Designing an antibody Fv against a Halomonas phage tail assembly protein

The target, a phage tail assembly protein from Halomonas: MTAKTEANAVEQVTQAATQPATAPGVPTKNVELDTPIKRGKTDITEINVRKPLSGALRGVALVDLLNMDTRSLQKVLPRITEPALTEADCRELDPADLLQLGTAVSNFLLGKRAEG

The starting antibody Fv: VH: QVQLQQSDAELVKPGASVKISCKASGYTFTIYFTHWAKQKPEQGLEWIGYIYPFLDLIKYNEKFKGKATLTADKSSSTAYMQLNSLTSEDSAVYFCKRRIRGHWGQGTTLTVSS VL: DIQMTQSPASLSVSVGETVTITCRASENINRRLAWYQQKQGKSPQLLVYAAYLLGDGVPSRFSGSGSGTQYSLKINSLQSEDFGSYYCQHISFYGRTFGGGTRLEIK

The predicted pose of the binder on its target:
């Protein structure tokens, strides 16, 4: 019983942390980076941010995301970005890029759809 | 289609103030920085500053502190730059721009004439 | 504040020639640099960002290179539409600085 319950919880967290990049019906927001991230031979020049579902928000207070808390963004962004960012990638982001990504998250949390 | 539409050319007297607008469309205005630049006739470009509307975060080039004031109206997706105490040195074309890979506004020509 | 020294200030060349424009930063800017082209009476247009990445739709005859404090824009086989002014810009959350510009004129 306990071992199965823990395995199920880990599986749920893992699935939430790896949300599909382009799931049907999940809103996304494209964010172009001023300072691209190098990934081997390629450069990541833009990030698609998915609307975070409750599973992607585990372990993170919503108020911290709305306040642009960097630790909280570093935990959530890897779960909802395509290409998927690592926490290390997030720590190396230019501050302007981090703010733009964080604002995309905040807009989803606040339900804002101001742009067509 | 991303567009930045700036207000029309202005002809003003020394000592006056002017407010130049930059209306954004085709993107989420609040999630991007809006930058401003100055270009005097047949001269180079100077960065004035930026505004980040979601947080009302503003940064000025030190040269333009006290000269320029940046604001934004999130409901109309419009950034503004007010220039105070105008002199002939302020005669220039002023551009707004969304971040580096984004679009530039078409420019607003300001002529300060005594 | 970071200073950007751009050279040359002007250059007269013929169609088909290859040119190099340089920018030197007062300190290491870690490839946070853009290049713009501006034609008379128009807004600047992005050519290169992150020192070496071409902007969308920019012809491959343009290329950027450099690291640390030294950066270059190279234009191979100049076309008639390439004449105009060129600017580098240091890009930072803390501020941005344009180079002094280079006017590229037909010989």
């Amino acid at each position: 019983m306990t071992a199965k319950t823990e395995a199920n919880a880990v599986e749920q967290v893992t699935q939430a942390a790896t949300q599909p990049a382009t799931a049907p019906g999940v809103p996304t927001k494209n964010v172009e980076l001023d300072t691209p991230i190098k990934r081997g031979k390629t450069d990541i020049t833009e990030i698609n941010v998915r609307k975070p579902l409750s599973g992607a928000l585990r372990g993170v207070a919503l108020v911290d995301l709305l306040n642009m808390d960097t630790r909280s963004l570093q935990k959530v962004l890897p779960r909802i970005t395509e290409p998927a960012l690592t926490e290390a990638d997030c720590r190396e982001l230019d501050p302007a890029d981090l703010l733009q990504l964080g604002t995309a998250v905040s807009n989803f949390l606040l339900g804002k759809r101001a742009e067509g | 289609q991303v567009q930045l539409q700036q207000s029309d050319a202005e002809l003003v007297k020394p000592g006056a103030s002017v407010k130049i607008s930059c209306k954004a469309s085709g993107y989420t205005f609040t999630i991007y920085f809006t930058h401003w630049a100055k270009q005097k006739p047949e001269q180079g470009l100077e960065w004035i500053g930026y505004i980040y509307p979601f947080l009302d975060l503003i940064k000025y080039n030190e040269k333009f502190k006290g000269k320029a004031t940046l604001t934004a109206d999130k409901s109309s997706s419009t950034a503004y730059m007010q220039l105070n105490s105008l002199t002939s040195e302020d005669s220039a074309v002023y551009f707004c721009k969304r971040r580096i890979r984004g679009h530039w506004g078409q420019g607003t020509t300001l002529t300060v004439s005594s | 504040d970071i200073q950007m020294t751009q050279s040359p200030a002007s250059l007269s060349v013929s169609v088909g020639e290859t040119v190099t424009i340089t920018c030197r930063a007062s300190e290491n800017i870690n490839r946070r640099l853009a290049w713009y082209q501006q034609k008379q009476g128009k807004s600047p247009q992005l050519l290169v960002y992150a020192a070496y990445l071409l902007g969308d739709g920019v012809p491959s005859r343009f290329s950027g290179s450099g690291s640390g404090t030294q950066y270059s824009l190279k234009i191979n086989s100049l076309q008639s539409e390439d004449f105009g002014s060129y600017y580098c810009q240091h890009i930072s959350f803390y501020g941005r600085t344009f180079g002094g510009g280079t006017r590229l004129e037909i010989k």

The site has a helical part, including Ala96, Leu99, Gln100 and Thr103, and a strand-and-loop part, where Pro36 lies among the acidic Glu32, Asp34 and Asp43. Another acid, Asp94, precedes the helix. Antibody residues are marked heavy-chain or light-chain, and unmarked residues belong to the target. Numbering is sequential along each chain, without an antibody scheme. All structures are models, and effects on binding are predicted from them rather than measured.

1. What does valine in place of heavy-chain Thr28 do in CDR-H1? Predicted affinity stays about the same as for the starting design, which remains the template, or best design so far. Valine has no hydroxyl to keep the hydrogen bond to Lys29 and rests against Ala114 instead, suggesting that the bond is replaceable.

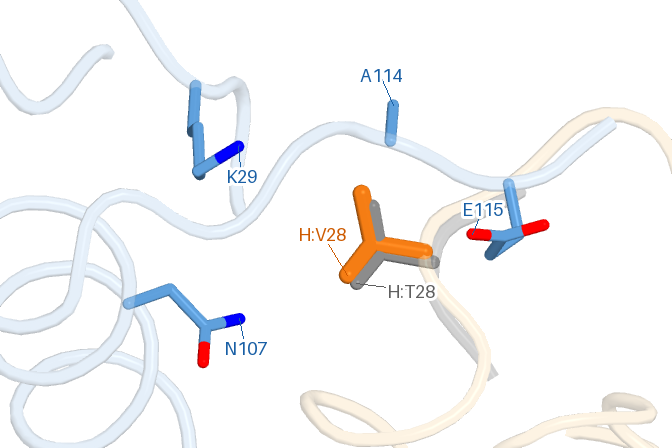
Valine (orange) in place of heavy-chain Thr28 (gray), with target Lys29, Asn107, Ala114 and Glu115 (blue). Each close-up shows one of several predicted models, with close polar atoms joined by dashes; the text follows the consensus of the predictions, so the two can differ.

2. How does a variant fare with leucine in place of heavy-chain Phe54 and histidine in place of heavy-chain Arg101? It comes out level in the prediction and is not kept. In CDR-H2, leucine only grazes Thr103, where the ring lay against Met68, Thr103 and Ser106. In CDR-H3, histidine gives up a salt bridge to Glu32 and bonds to the backbone of Leu33 rather than Thr45. New contacts, such as heavy-chain Phe33 against Leu99, may compensate.

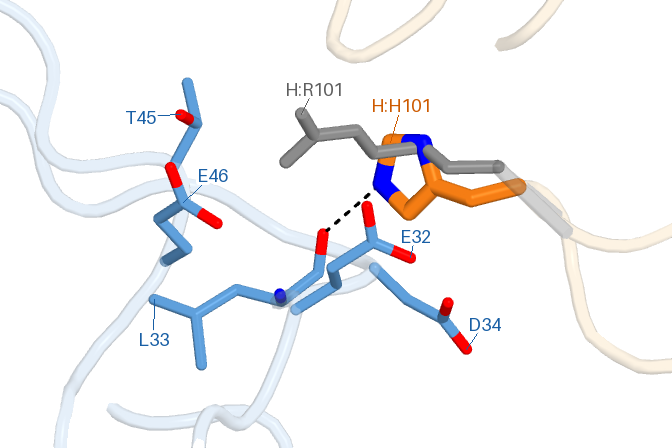
Histidine in place of heavy-chain Arg101, with target Glu32, Leu33 and Thr45.

3. What follows from asparagine in place of heavy-chain Phe33 and phenylalanine in place of light-chain Tyr52? The variant is predicted to bind more weakly. Asparagine loses the ring's packing against Ala96 and Gln100, while phenylalanine lacks the hydroxyl that bonded to Lys38 and Asp43. Either loss could be responsible.

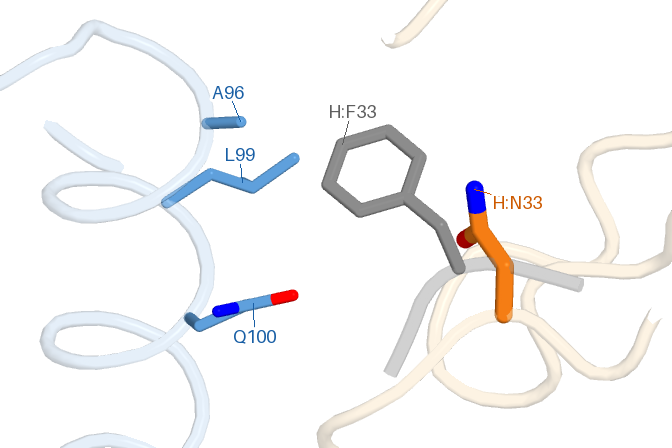
Asparagine in place of heavy-chain Phe33, with target Ala96, Leu99 and Gln100.

4. What about isoleucine in place of heavy-chain Thr34? Predicted affinity increases, and this variant becomes the template. Neither residue keeps contact with the target, so the effect seems indirect. The more hydrophobic side chain may resettle CDR-H1, where heavy-chain Ile31 now reaches Gln100 and Ala104, although heavy-chain Tyr32 loses its bond to the Asn30 backbone.

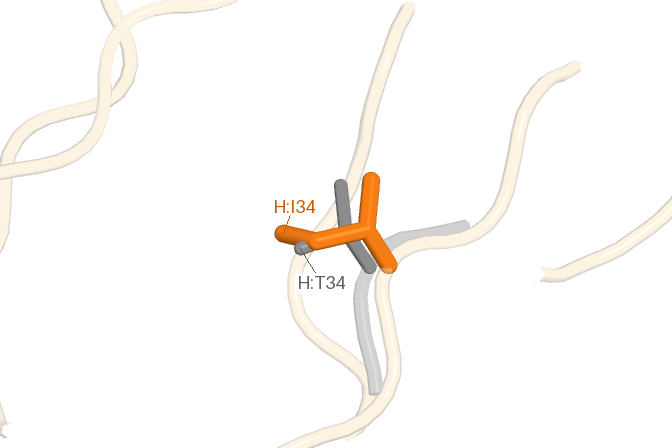
Isoleucine in place of heavy-chain Thr34, with no target residue near enough to draw.

5. Does phenylalanine in place of light-chain Tyr94 alter the prediction? Hardly, and the template stands. This CDR-L3 tyrosine only brushes Pro95 and phenylalanine makes no lasting contact, so the hydroxyl appears to contribute little.

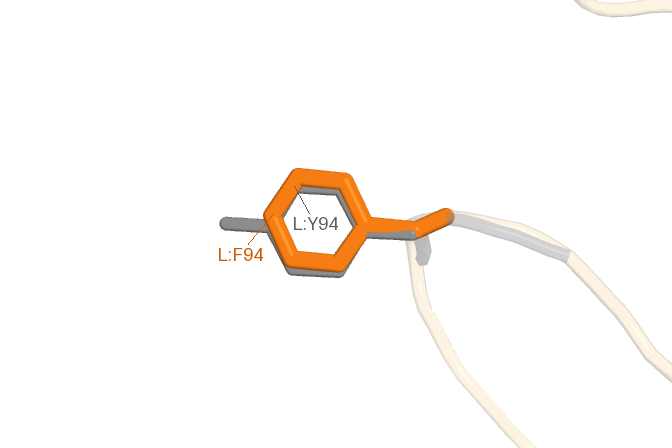
Phenylalanine in place of light-chain Tyr94, with the old binder overlaid on the new pose.

6. What happens with threonine in place of light-chain Tyr52? Predicted binding is essentially unchanged, and the mutation is set aside. The shorter CDR-L2 side chain loses both the hydrogen bond and the packing with Asp43. That tolerance hints that the heavy-chain mutation was the costly one in variant 3.

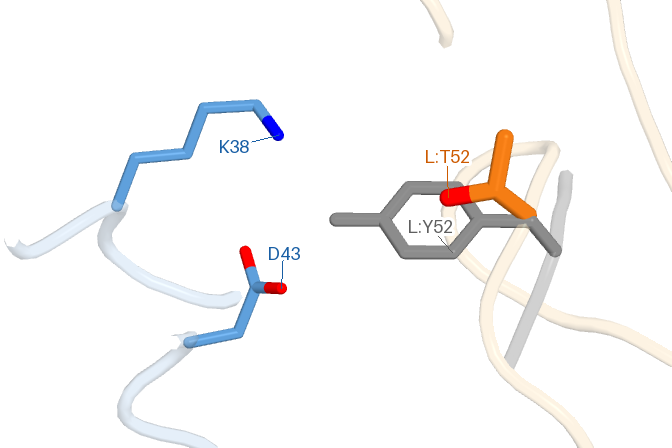
Threonine in place of light-chain Tyr52, with target Lys38 and Asp43.

7. How does tryptophan in place of light-chain Ala50 compare? It ties with the template in the prediction and is not adopted. The large ring extends alanine's contact with Pro36 to Thr35, but light-chain Arg32 loses its salt bridge to Asp94, perhaps cancelling the gain.

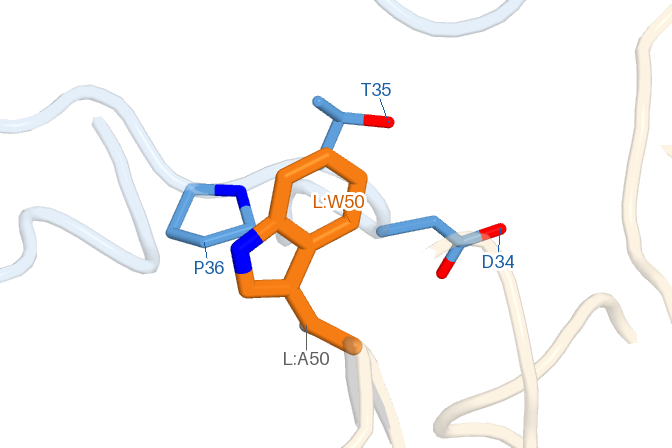
Tryptophan in place of light-chain Ala50, with target Asp34, Thr35 and Pro36.

8. What comes of glutamate in place of heavy-chain Arg99 and lysine in place of light-chain Arg96? Predicted affinity holds about steady, so the template stays. Glutamate turns a salt bridge with Asp34 into a close approach of like charges, and lysine loses the light-chain arginine's faint contact with that same acid. The contacts do not explain why no penalty appears.

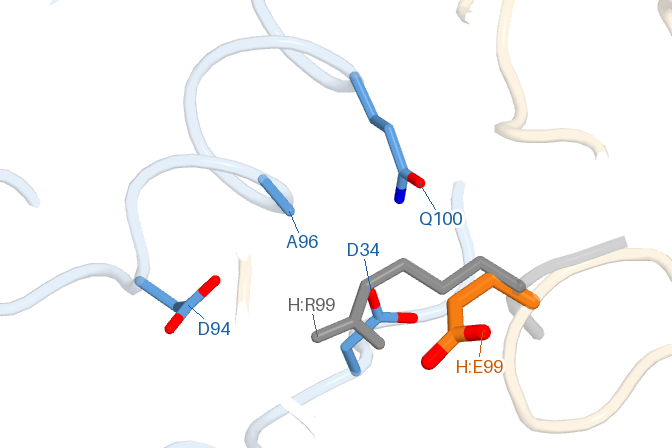
Glutamate in place of heavy-chain Arg99, with target Asp34, Asp94, Ala96 and Gln100.

9. Where do asparagine in place of heavy-chain Thr30 and tryptophan in place of heavy-chain Tyr52 leave the design? About even in the prediction, and neither is kept. Threonine only skimmed the helix, whereas the new asparagine residue bonds to Asn107 and the backbones of Ala114 and Glu115. Tryptophan lies against Met68 and Leu99 but forfeits tyrosine's hydrogen bonds to Thr103 and the Leu99 backbone. Gains and losses may balance.

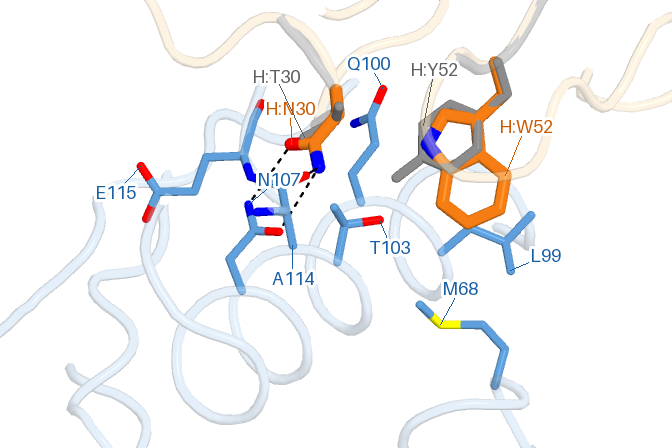
Tryptophan in place of heavy-chain Tyr52 and asparagine in place of heavy-chain Thr30, with target Met68, Leu99, Thr103, Asn107 and Glu115.

10. What is the effect of isoleucine in place of heavy-chain Leu57? Predicted affinity scarcely moves, and the template is retained. Both isomers only graze Leu99 from CDR-H2, so their branching probably matters little.

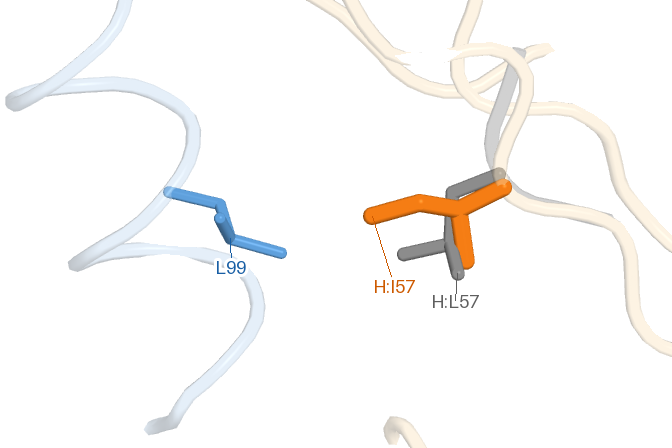
Isoleucine in place of heavy-chain Leu57, with target Leu99 and the old binder overlaid on the new pose.

11. What about threonine in place of both heavy-chain Ile58 and heavy-chain Ile100? The variant comes out ahead in the prediction, and both mutations enter the template. The first position stays clear of the target. At the second, in CDR-H3, isoleucine touched only Asp34, while threonine fits against Glu32, Leu33 and Asp34. Heavy-chain Arg99 also gains salt bridges to Asp94 and Asp97. A small polar residue plausibly suits this acidic stretch, but neither mutation is tested alone.

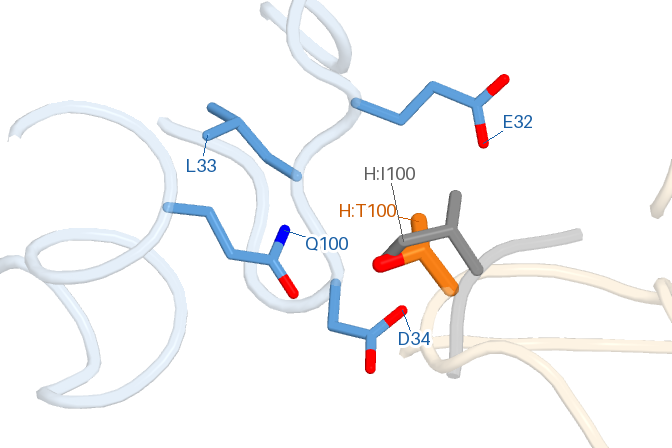
Threonine in place of heavy-chain Ile100, with target Glu32, Leu33, Asp34 and Gln100.

12. How do phenylalanine in place of heavy-chain Tyr32 and serine in place of light-chain Leu53 fare? Predicted affinity decreases. Phenylalanine keeps contact with Gln100 and adds Val31, but cannot hydrogen-bond to the Glu32 backbone. Serine hardly reaches Pro36 and Asp43, which leucine covered. Heavy-chain Thr100 also slips off Glu32 and Asp34, and the cost cannot be assigned to one mutation.

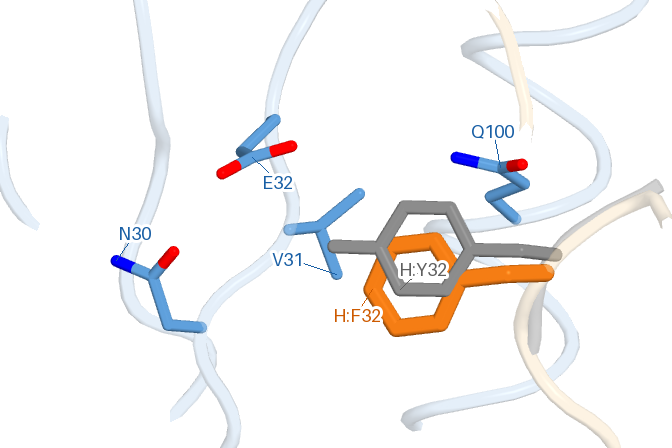
Phenylalanine in place of heavy-chain Tyr32, with target Val31, Glu32 and Gln100.

13. What does lysine in place of light-chain Arg31 do? The variant is predicted to bind about as tightly as the template, which stays. The positive charge is conserved, and neither CDR-L1 side chain engages the target consistently.

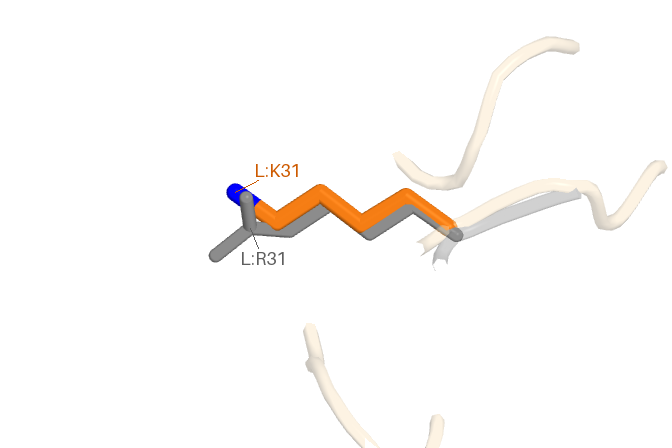
Lysine in place of light-chain Arg31, with no target residue near enough to draw.

14. What happens with glycine in place of heavy-chain Thr100? The prediction is about level, and threonine is retained. Side-chain packing against Glu32, Leu33 and Asp34 disappears, but the glycine backbone bonds to Asp34 and that of heavy-chain Arg101 bonds to Glu32. These bonds may stand in for the lost packing.

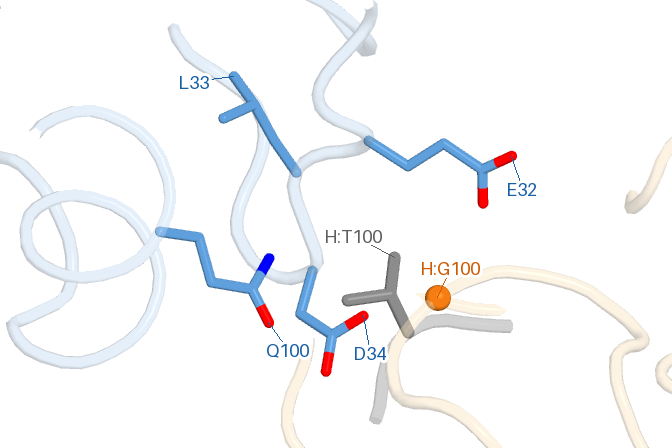
Glycine in place of heavy-chain Thr100, with target Glu32, Leu33, Asp34 and Gln100.

15. How does threonine in place of heavy-chain Phe33 compare? It comes out behind in the prediction. The ring spanned Ala96, Leu99 and Gln100, and threonine holds on to none of them, probably leaving this helix face poorly covered. Heavy-chain Arg99 also loses its salt bridge to Asp94.

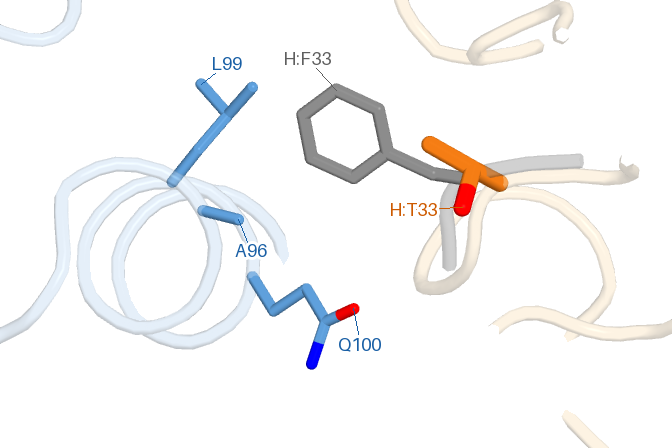
Threonine in place of heavy-chain Phe33, with target Ala96, Leu99 and Gln100.

16. And glutamate in place of heavy-chain Phe33? This variant is predicted to bind more weakly than the template. Glutamate hydrogen-bonds to Gln100, but the ring's packing is gone, as is the salt bridge from heavy-chain Arg99 to Asp94. One polar bond apparently cannot replace a broad nonpolar surface here.

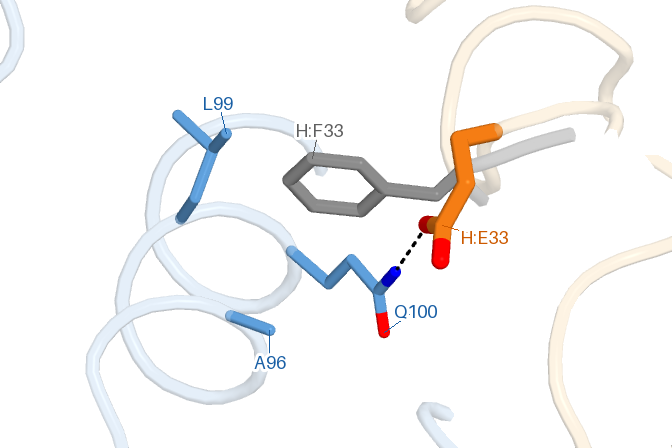
Glutamate in place of heavy-chain Phe33, with target Ala96, Leu99 and Gln100.

17. What follows from serine in place of light-chain Arg96? The variant is predicted to bind more tightly and becomes the template. This CDR-L3 position gives up a salt bridge to Asp34 and no longer holds the target. However, heavy-chain Arg101 gains a salt bridge to Glu32 and a bond to the Leu33 backbone, and heavy-chain Ile31 meets Thr103. Removing a bulky cation may let the arginine-rich CDR-H3 settle, though heavy-chain Arg99 loses contact with Ala96 and Asp97, so the explanation is incomplete.

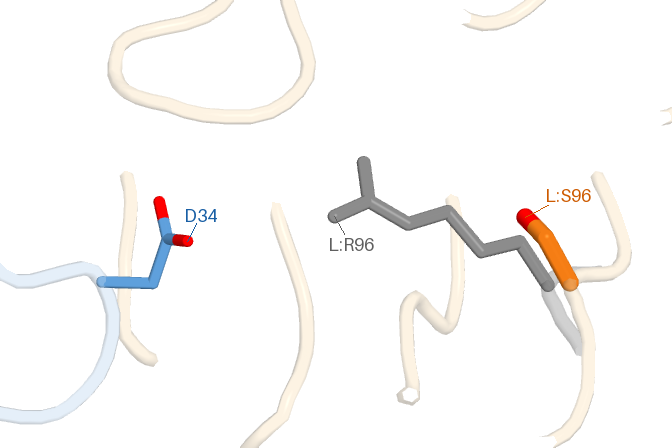
Serine in place of light-chain Arg96, with target Asp34.

18. What comes of tryptophan in place of heavy-chain Tyr32 and serine in place of heavy-chain Leu55? Predicted affinity decreases, and the template stands. Tryptophan still lies against Glu32 and Gln100 and adds Val31, but loses tyrosine's bond to the Glu32 backbone. Serine gives up leucine's hydrophobic contact with Leu99. Either mutation, or both, may account for the decline.

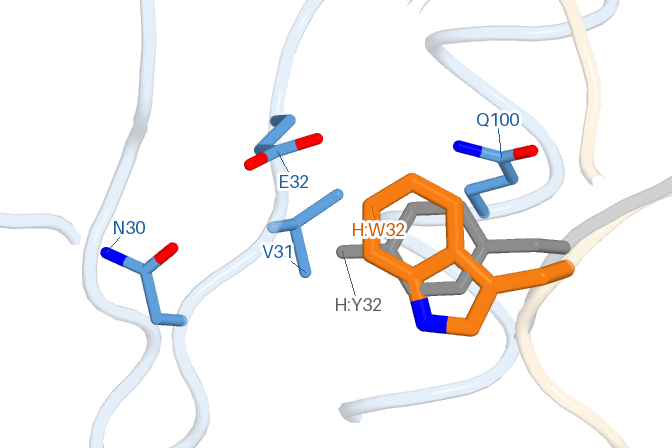
Tryptophan in place of heavy-chain Tyr32, with target Val31, Glu32 and Gln100.

The best design overall is variant 17: VH: QVQLQQSDAELVKPGASVKISCKASGYTFTIYFIHWAKQKPEQGLEWIGYIYPFLDLTKYNEKFKGKATLTADKSSSTAYMQLNSLTSEDSAVYFCKRRTRGHWGQGTTLTVSS VL: DIQMTQSPASLSVSVGETVTITCRASENINRRLAWYQQKQGKSPQLLVYAAYLLGDGVPSRFSGSGSGTQYSLKINSLQSEDFGSYYCQHISFYGSTFGGGTRLEIK

It carries isoleucine in place of heavy-chain Thr34, threonine in place of heavy-chain Ile58 and heavy-chain Ile100, and serine in place of light-chain Arg96. It comes out far ahead of the start in the prediction, and its interface is modelled with confidence.

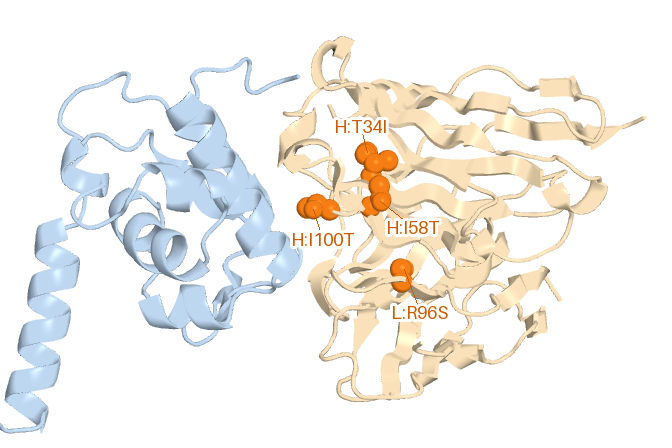
The final complex, with the target pale blue, the binder pale orange and side chains that differ from the start as orange spheres.

Against the target's helix, the predictions favor aromatic and nonpolar cover. The clearest case is heavy-chain Phe33, over Ala96 and Gln100. Heavy-chain Ile31, heavy-chain Tyr52, heavy-chain Phe54 and heavy-chain Leu55 extend that cover, and heavy-chain Ile34 seems to help indirectly. Paired mutations suggest, less firmly, keeping the hydroxyl of heavy-chain Tyr32 for the Glu32 backbone, heavy-chain Leu55 for Leu99, and light-chain Leu53 for Pro36.

Against Glu32, Asp34 and Asp94, the favored design sets CDR-H3 arginines around the small heavy-chain Thr100, where glycine also serves. Individual salt bridges appear negotiable, and light-chain Ser96 is preferred to an arginine that forms one. The predictions argue against small polar or acidic replacements for heavy-chain Phe33 and, more tentatively, against giving up heavy-chain Tyr32 or trimming those two contacting leucines to serine.